# Side-chain changes in a minibinder against WcaF

The target was the colanic acid biosynthesis acetyltransferase WcaF from Bacteroides.

Target sequence: MNKTDLSKYPVGEWASNVSVVKRTLWFFLNSMFLQSSLFPMMGFKKWLLRKFGAKIGKGVFIKPSVNIKYPWNLTIGDDTWIGEGVWIDNLGKVSIGSNVCISQDSMLMCGNHNYKKSAFNLMVGEITIEDGVWVGAKCLVCPGVTLHSHAVLAVGSVASTDLETYSIYRGNPAVKIKDRIIE

Starting minibinder: SAENAKPADDLEEALDTIVDLAVELKKGLSEEEANANAERLYDFALDLLEAEKEAVSDDEEAPKRIEEIREDFKKTFFERYGEAEFINRR

This is the structural model for those sequences.
């Protein structure tokens, strides 16, 4: 019977096109300015993200204690809100549209591991969150998932498959519970 | 960038970014707050330089180049950020 063997993990297989020095600097700045619960200068945070390659639209609101792994993999449209404690673990591309609300303590997770392989190989899936989506507090969005326009992921839910437009999903795994009606 | 970056070029780019950050922070903070943040950035830059110097310590000429980069960074930081007590403590 084959076994998991983490010593066989191919450390170099996933390669970033951004230098080790730049990644190290970003790790420090993310800790110092974005993850800080005390640093409130949102204009500076947006400028910093853009300097490191993020595409950030107008009117974006970023609360304290936000964790963004790789800004060069991030796009955020206009008037989107990123809540306190949100973790964008974007080993792959994360595309967030306009007028999106990502509520506090939610995680966007691009990385997974292949449990079928002894070496526990890294798998990276992109995440797309279309315009008008609301990701409720303490949610998890899994690798490779698309939240289609104006979908809602209810508080505490896990999106492991795509969410339909104008639909409200709840649970783990999140399933559609009703249509979203905006009056 | 369009260019294929070498390790020393990556270090110099990071140091230039640190200077840009310290200068940008002055625009939105009190002098006391700006200096506190600038000191943290300055110290981190020196830590990066020391780590890189250690990484190339087996080469006879590479550590000398790192020291040149260190002195240029300190000069540039002083010229662009301005006077502060933490500058030249290290």
């Amino acid at each position: 019977m084959n076994k998991t063997d983490l010593s066989k993990y191919p450390v170099g297989e996933w390669a970033s096109n951004v230098s080790v020095v730049k990644r190290t600097l970003w790790f420090f700045l993310n800790s110092m300015f974005l993850q800080s619960s005390l640093f409130p200068m949102m204009g500076f945070k947006k400028w910093l993200l853009r300097k490191f390659g993020a595409k950030i639209g107008k009117g974006v609101f970023i609360k304290p204690s936000v964790n963004i792994k790789y800004p060069w993999n991030l796009t955020i449209g206009d008037d989107t809100w990123i809540g306190e404690g949100v973790w964008i673990d974007n080993l792959g591309k994360v595309s967030i549209g306009s007028n999106v609300c990502i509520s506090q303590d939610s995680m966007l997770m691009c990385g997974n591991h292949n449990y079928k392989k002894s070496a526990f190989n890294l798998m990276v899936g992109e995440i797309t969150i279309e315009d008008g989506v609301w990701v409720g507090a303490k949610c998890l969005v899994c690798p490779g998932v698309t939240l289609h326009s104006h979908a809602v992921l209810a508080v505490g839910s896990v999106a492991s498959t795509d969410l339909e437009t104008y639909s409200i999903y709840r649970g783990n795994p999140a399933v559609k519970i009703k249509d979203r009606i905006i009056e | 960038s369009a260019e294929n970056a070498k390790p020393a070029d990556d270090l110099e780019e990071a140091l230039d970014t640190i200077v840009d950050l310290a200068v940008e922070l002055k625009k939105g903070l009190s002098e006391e707050e700006a200096n506190a943040n600038a000191e943290r950035l300055y110290d981190f830059a020196l830590d990066l330089l020391e780590a890189e110097k250690e990484a190339v310590s087996d080469d006879e000429e590479a550590p000398k180049r790192i020291e040149e980069i260190r002195e240029d960074f300190k000069k540039t930081f002083f010229e662009r950020y301005g006077e502060a007590e933490f500058i030249n403590r290290r």

Every structure here was predicted, and every verdict on binding was computed from those structures rather than measured.

## Trial 1: Asn37Tyr

In the starting design, the first parent, Asn37 on helix 2 rested against target Met32. I'd call Asn37Tyr a big winner for predicted binding, and it became the new parent.

The tyrosine kept the contact with target Met32 and also reached target Phe33 and Phe39. An aromatic ring probably covered this greasy patch better than a short, polar amide could.

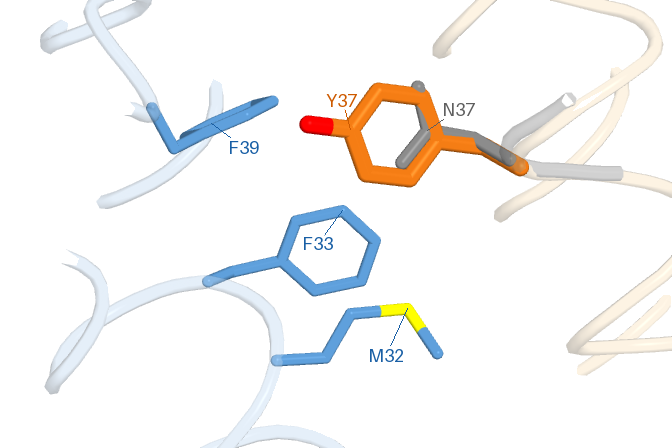
Asn37Tyr beside target Met32, Phe33 and Phe39, with the old side chain in gray, the new one in orange and target residues in blue. In every panel, a dashed line is a polar contact in that particular model; the text counts only contacts that most of the models share.

## Trial 2: Gly28Ser

Gly28, on the binder's helix 1, only grazed target Met41. Gly28Ser appeared detrimental to modelled binding and was dropped.

Serine made fuller contact with target Met41, but a hydroxyl may have been a poor partner for that nonpolar side chain.

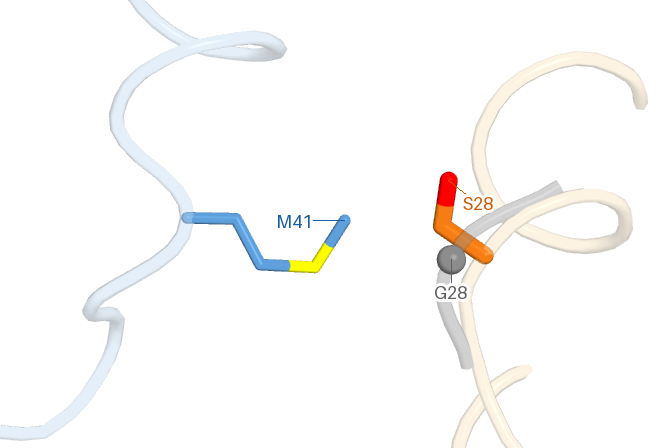
Gly28Ser next to target Met41.

## Trial 3: Leu25Asp

Binder Leu25, on helix 1, sat among target Phe33, Phe39 and Phe44. The takeaway for Leu25Asp: predicted binding deteriorated sharply, so the leucine stayed.

The variant could not be placed reliably on the target. Burying a carboxylate among aromatic rings would strip away its water without offering a countercharge, which was the likely problem.

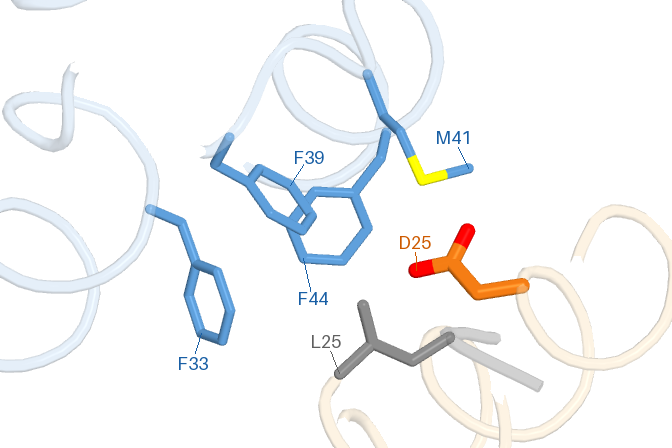
Leu25Asp with target Phe33, Phe39, Met41 and Phe44.

## Trial 4: Pro7Leu

Pro7, early in the binder's helix 1, had no consistent contact with the target. When Pro7Leu was tried, binding rose, per the model, and the change joined the parent.

The leucine just brushed target Val21, and binder Asp10 now settled against that valine too. Replacing proline may have let this end of the helix sit more snugly.

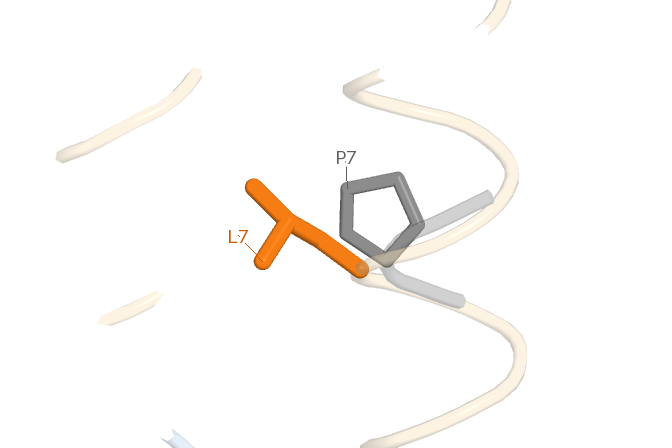
Pro7Leu, with no target residue near enough to draw.

## Trial 5: Leu11Ile/Tyr37Ile

Binder Leu11 on helix 1 skimmed target Val21, while binder Tyr37 covered target Met32, Phe33 and Phe39. Given Leu11Ile/Tyr37Ile, the binder was expected to bind worse, and neither change was kept.

Binder Ile11 pressed more firmly on target Val21, and binder Leu21 picked up target Phe33, but Ile37 fell short of target Phe39. Losing the ring's reach was a plausible cause, consistent with trial 1, although the two changes were not tested separately.

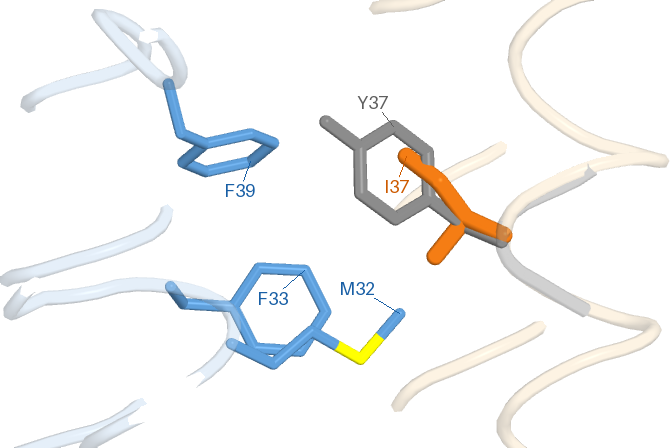
Tyr37Ile with target Met32, Phe33 and Phe39.

## Trial 6: Leu21Val/Phe78Arg

Binder Leu21 on helix 1 lay against target Leu29, Phe44, Trp47 and Leu48, whereas binder Phe78 on helix 3 made no lasting contact. Consider Leu21Val/Phe78Arg, which improved computed binding; both changes were carried forward.

The smaller valine kept target Phe44 and Trp47, gave up Leu29 and Leu48, and added Phe33. Binder Leu11 also closed in on target Val21. The helix may have seated better with less bulk, but an indirect effect of Phe78Arg could not be excluded.

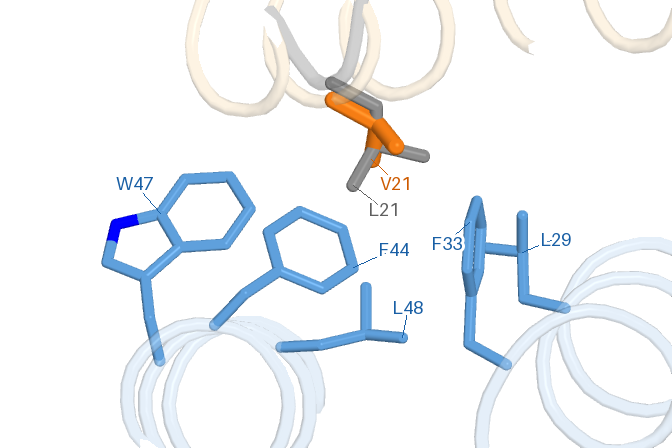
Leu21Val among target Leu29, Phe33, Phe44, Trp47 and Leu48.

## Trial 7: Arg40Trp

Arg40, on the binder's helix 2, leaned on target Met32. I'd call Arg40Trp a loser for predicted binding, and the parent stood.

Tryptophan touched target Phe28 as well as Met32, and binder Asp20 gained target Trp47. However, binder Val21 lost target Phe33, and binder Phe44 lost target Thr24. A rigid ring in place of a flexible chain may have nudged both helices out of their better fit.

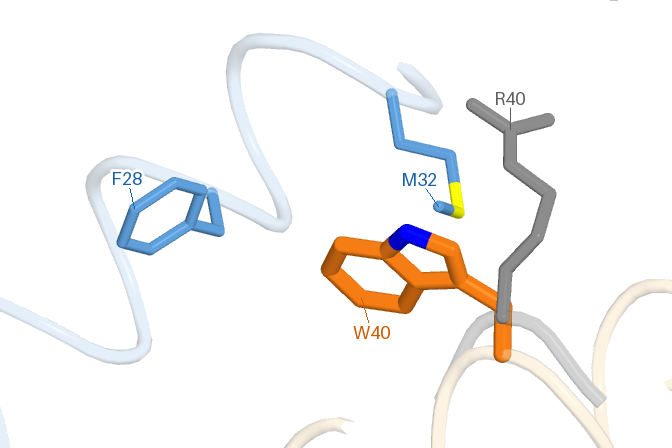
Arg40Trp beside target Phe28 and Met32.

## Trial 8: Ile18Trp/Gly28Val

On the binder's helix 1, Ile18 touched target Leu25, and Gly28 lay just within reach of target Met41. Ile18Trp/Gly28Val appeared harmful to binding in the prediction and was set aside.

Trp18 spread across target Leu25, Phe28 and Leu29, and Val28 met target Phe44. Elsewhere, binder Thr17 lost target Leu25, while binder Val21 traded target Phe33 and Phe44 for Leu29 and Leu48. The added bulk probably shifted the helix, though neither change could be blamed alone.

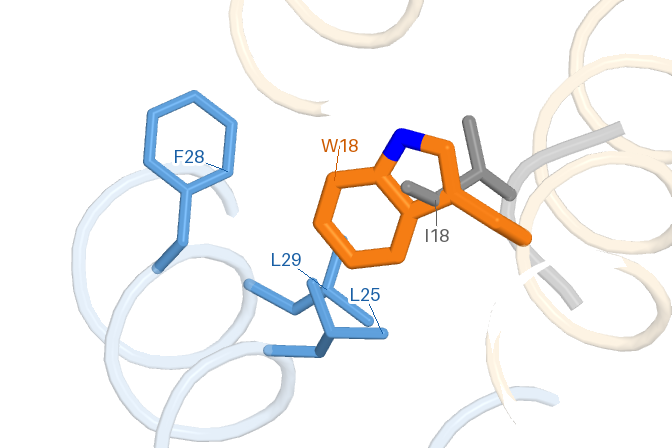
Ile18Trp with target Leu25, Phe28 and Leu29.

## Trial 9: Leu11Ile/Arg40Phe

In the parent, Leu11 rested on target Val21 and Arg40 on target Met32. The takeaway for Leu11Ile/Arg40Phe: modelled binding deteriorated badly, and the pair was discarded.

Both new side chains kept their predecessors' partners, but the shifts of trial 7 returned, including binder Val21 leaving target Phe33 and binder Phe44 leaving target Thr24. That suggested a ring at position 40 was again disruptive. Leu11Ile, also present in trial 5, may have added to the damage.

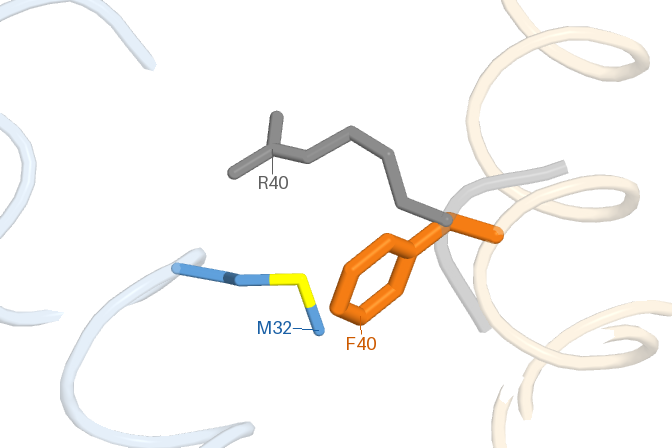
Arg40Phe next to target Met32.

## Trial 10: Glu24Asp/Leu29Tyr

Binder Glu24 on helix 1 lay along target Phe44 and Trp47, and binder Leu29, in the following loop, touched target Met41. With Glu24Asp/Leu29Tyr, binding dropped steeply, per the model, so the parent was retained.

Asp24 held target Trp47 but lost Phe44, while Tyr29 reached target Phe39 as well as Met41. Glutamate's extra methylene may have supplied useful packing against the rings, though the larger loop residue could also have been responsible.

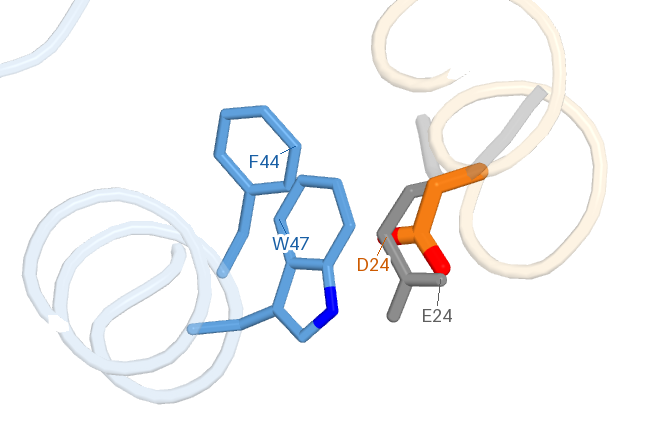
Glu24Asp beside target Phe44 and Trp47.

## Trial 11: Thr17Ile

Thr17, on the binder's helix 1, contacted target Leu25, Lys51 and Phe52. Given Thr17Ile, the binder was predicted to bind about as well as before, and threonine stayed.

Isoleucine touched the same residues, and a salt bridge appeared between binder Glu13 and target Lys22 without evident benefit. Both side chains branch at the beta carbon, so they probably filled the site similarly.

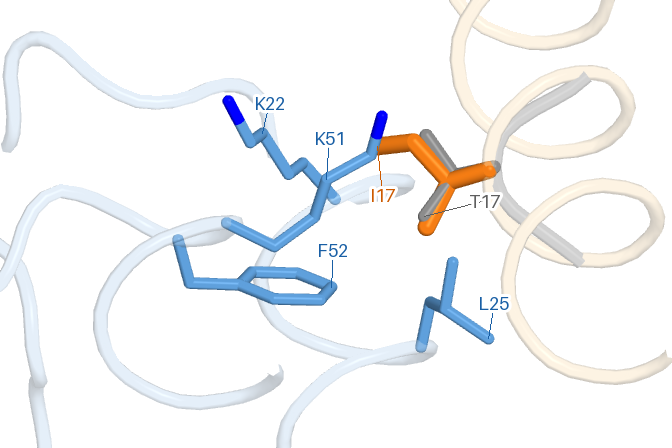
Thr17Ile with target Lys22, Leu25, Lys51 and Phe52.

## Trial 12: Gly28Ile

Binder Gly28 still made only glancing contact with target Met41. Consider Gly28Ile, which left computed binding essentially alone and was not adopted.

Isoleucine lay against target Met41 and Phe44, but binder Leu29 lost its hold on that methionine, so gain and loss may have cancelled. There was evidently room for a side chain, suggesting that serine's trouble in trial 2 was polarity rather than size.

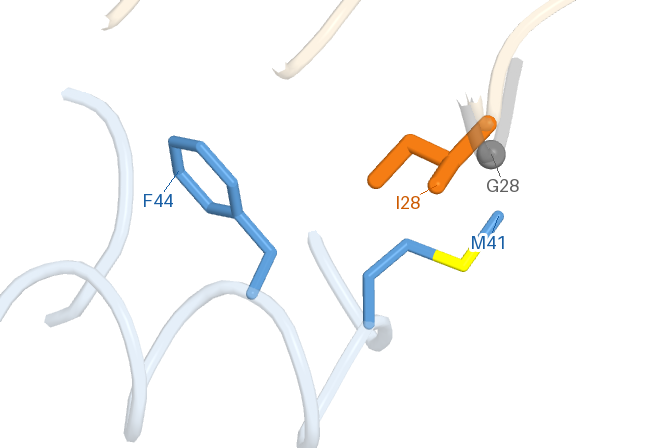
Gly28Ile beside target Met41 and Phe44.

## Trial 13: Val21Arg

Binder Val21 nestled among target Phe33, Phe44 and Trp47. I'd call Val21Arg a heavy loser for predicted binding, and the parent kept its valine.

No trustworthy arrangement of the complex emerged, so new contacts could not be assigned. A site that accepted leucine and valine probably could not accommodate a long, charged side chain.

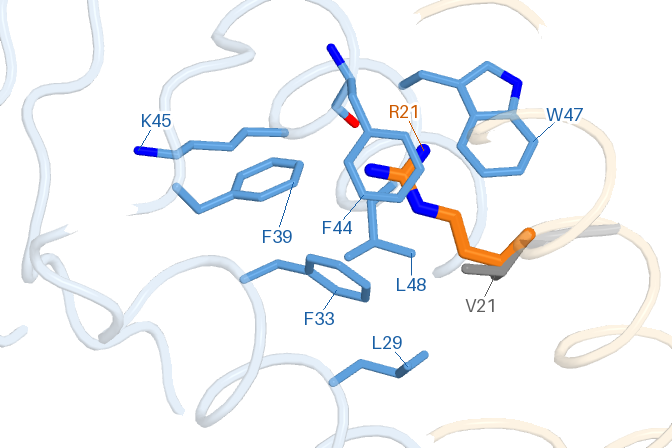
Val21Arg, overlaid on the parent's pose, with target Leu29, Phe33, Phe39, Phe44, Lys45, Trp47 and Leu48.

## Trial 14: Arg70Ile/Ile87Met

Neither Arg70 on the binder's helix 3 nor Ile87 on helix 4 regularly touched the target. Arg70Ile/Ile87Met appeared inconsequential for modelled binding and was not carried forward.

The replacements stayed off the interface too, which likely explained the lack of effect.

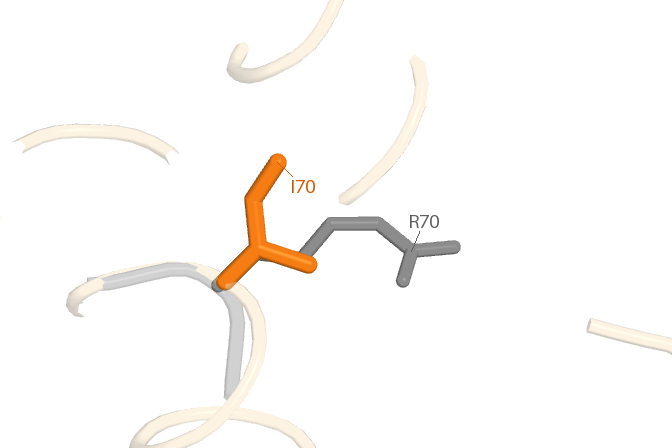
Arg70Ile, with no target residue close enough to show.

## Trial 15: Leu15Met/Glu52Phe

Binder Leu15 on helix 1 and Glu52 on helix 2 both lacked a stable target partner. The takeaway for Leu15Met/Glu52Phe: predicted binding held steady, and the parent was unchanged.

Met15 remained uninvolved, while the new phenylalanine reached target Val20 and Val21. The contacts did not explain why this extra packing brought no gain.

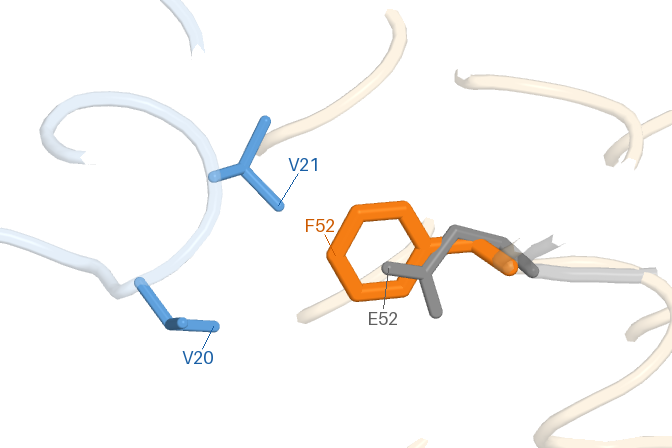
Glu52Phe next to target Val20 and Val21.

## Trial 16: Phe44Asn

The binder's own Phe44, on helix 2, lay across target Thr24, Leu25 and Phe28. When Phe44Asn was tried, binding fell, per the model, and the change was rejected.

Asparagine made only faint contact with target Phe28 and Met32. The small amide presumably left uncovered much of the nonpolar surface that the ring had buried.

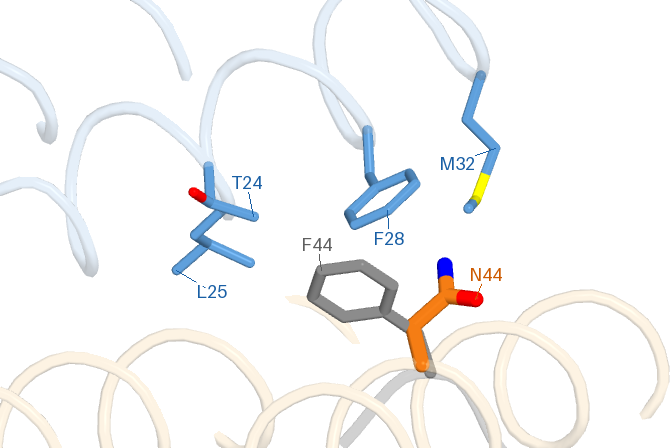
Phe44Asn with target Thr24, Leu25, Phe28 and Met32.

## The best design

The top-ranked variant carried Pro7Leu/Leu21Val/Asn37Tyr/Phe78Arg. It was predicted to bind far better than the start, with a confidently modelled interface.

Final sequence: SAENAKLADDLEEALDTIVDVAVELKKGLSEEEANAYAERLYDFALDLLEAEKEAVSDDEEAPKRIEEIREDFKKTFRERYGEAEFINRR

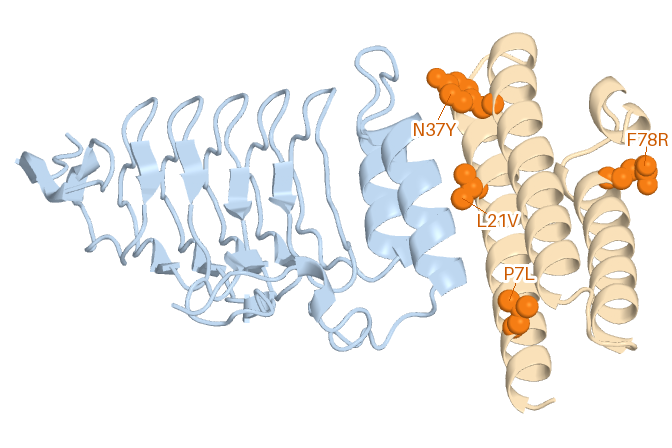
The whole final complex, with the target in pale blue, the binder in pale orange and side chains that differ from the start as orange spheres.

## What this target wants from a binder

The predictions favored a binder that laid helices 1 and 2 over a largely hydrophobic, aromatic-rich surface. At its center, binder positions 21 and 25 did best with aliphatic side chains: leucine at 25, facing target Phe33, Phe39 and Phe44, and valine at 21, although that arrived together with Phe78Arg. On helix 2, the predictions favored rings at 37, where tyrosine spanned target Met32, Phe33 and Phe39, and at 44, where phenylalanine covered target Thr24, Leu25 and Phe28.

Around this core, leucine was preferred to proline at binder position 7. The best design also kept Leu11 on target Val21, Ile18 on target Leu25, Glu24 along target Phe44 and Trp47, Leu29 on target Met41, and Arg40 and Leu41 on target Met32. Its Asp20 formed a salt bridge with target Lys51, though that residue was never varied. Binder position 17 accepted threonine or isoleucine, and 28 accepted glycine or isoleucine.

The predictions argued most clearly against charge at binder positions 21 and 25, and also against small polar residues at 28 and 44 and aromatic rings at 40. Extra bulk was favored where it reached new hydrophobic surface while leaving the existing packing intact.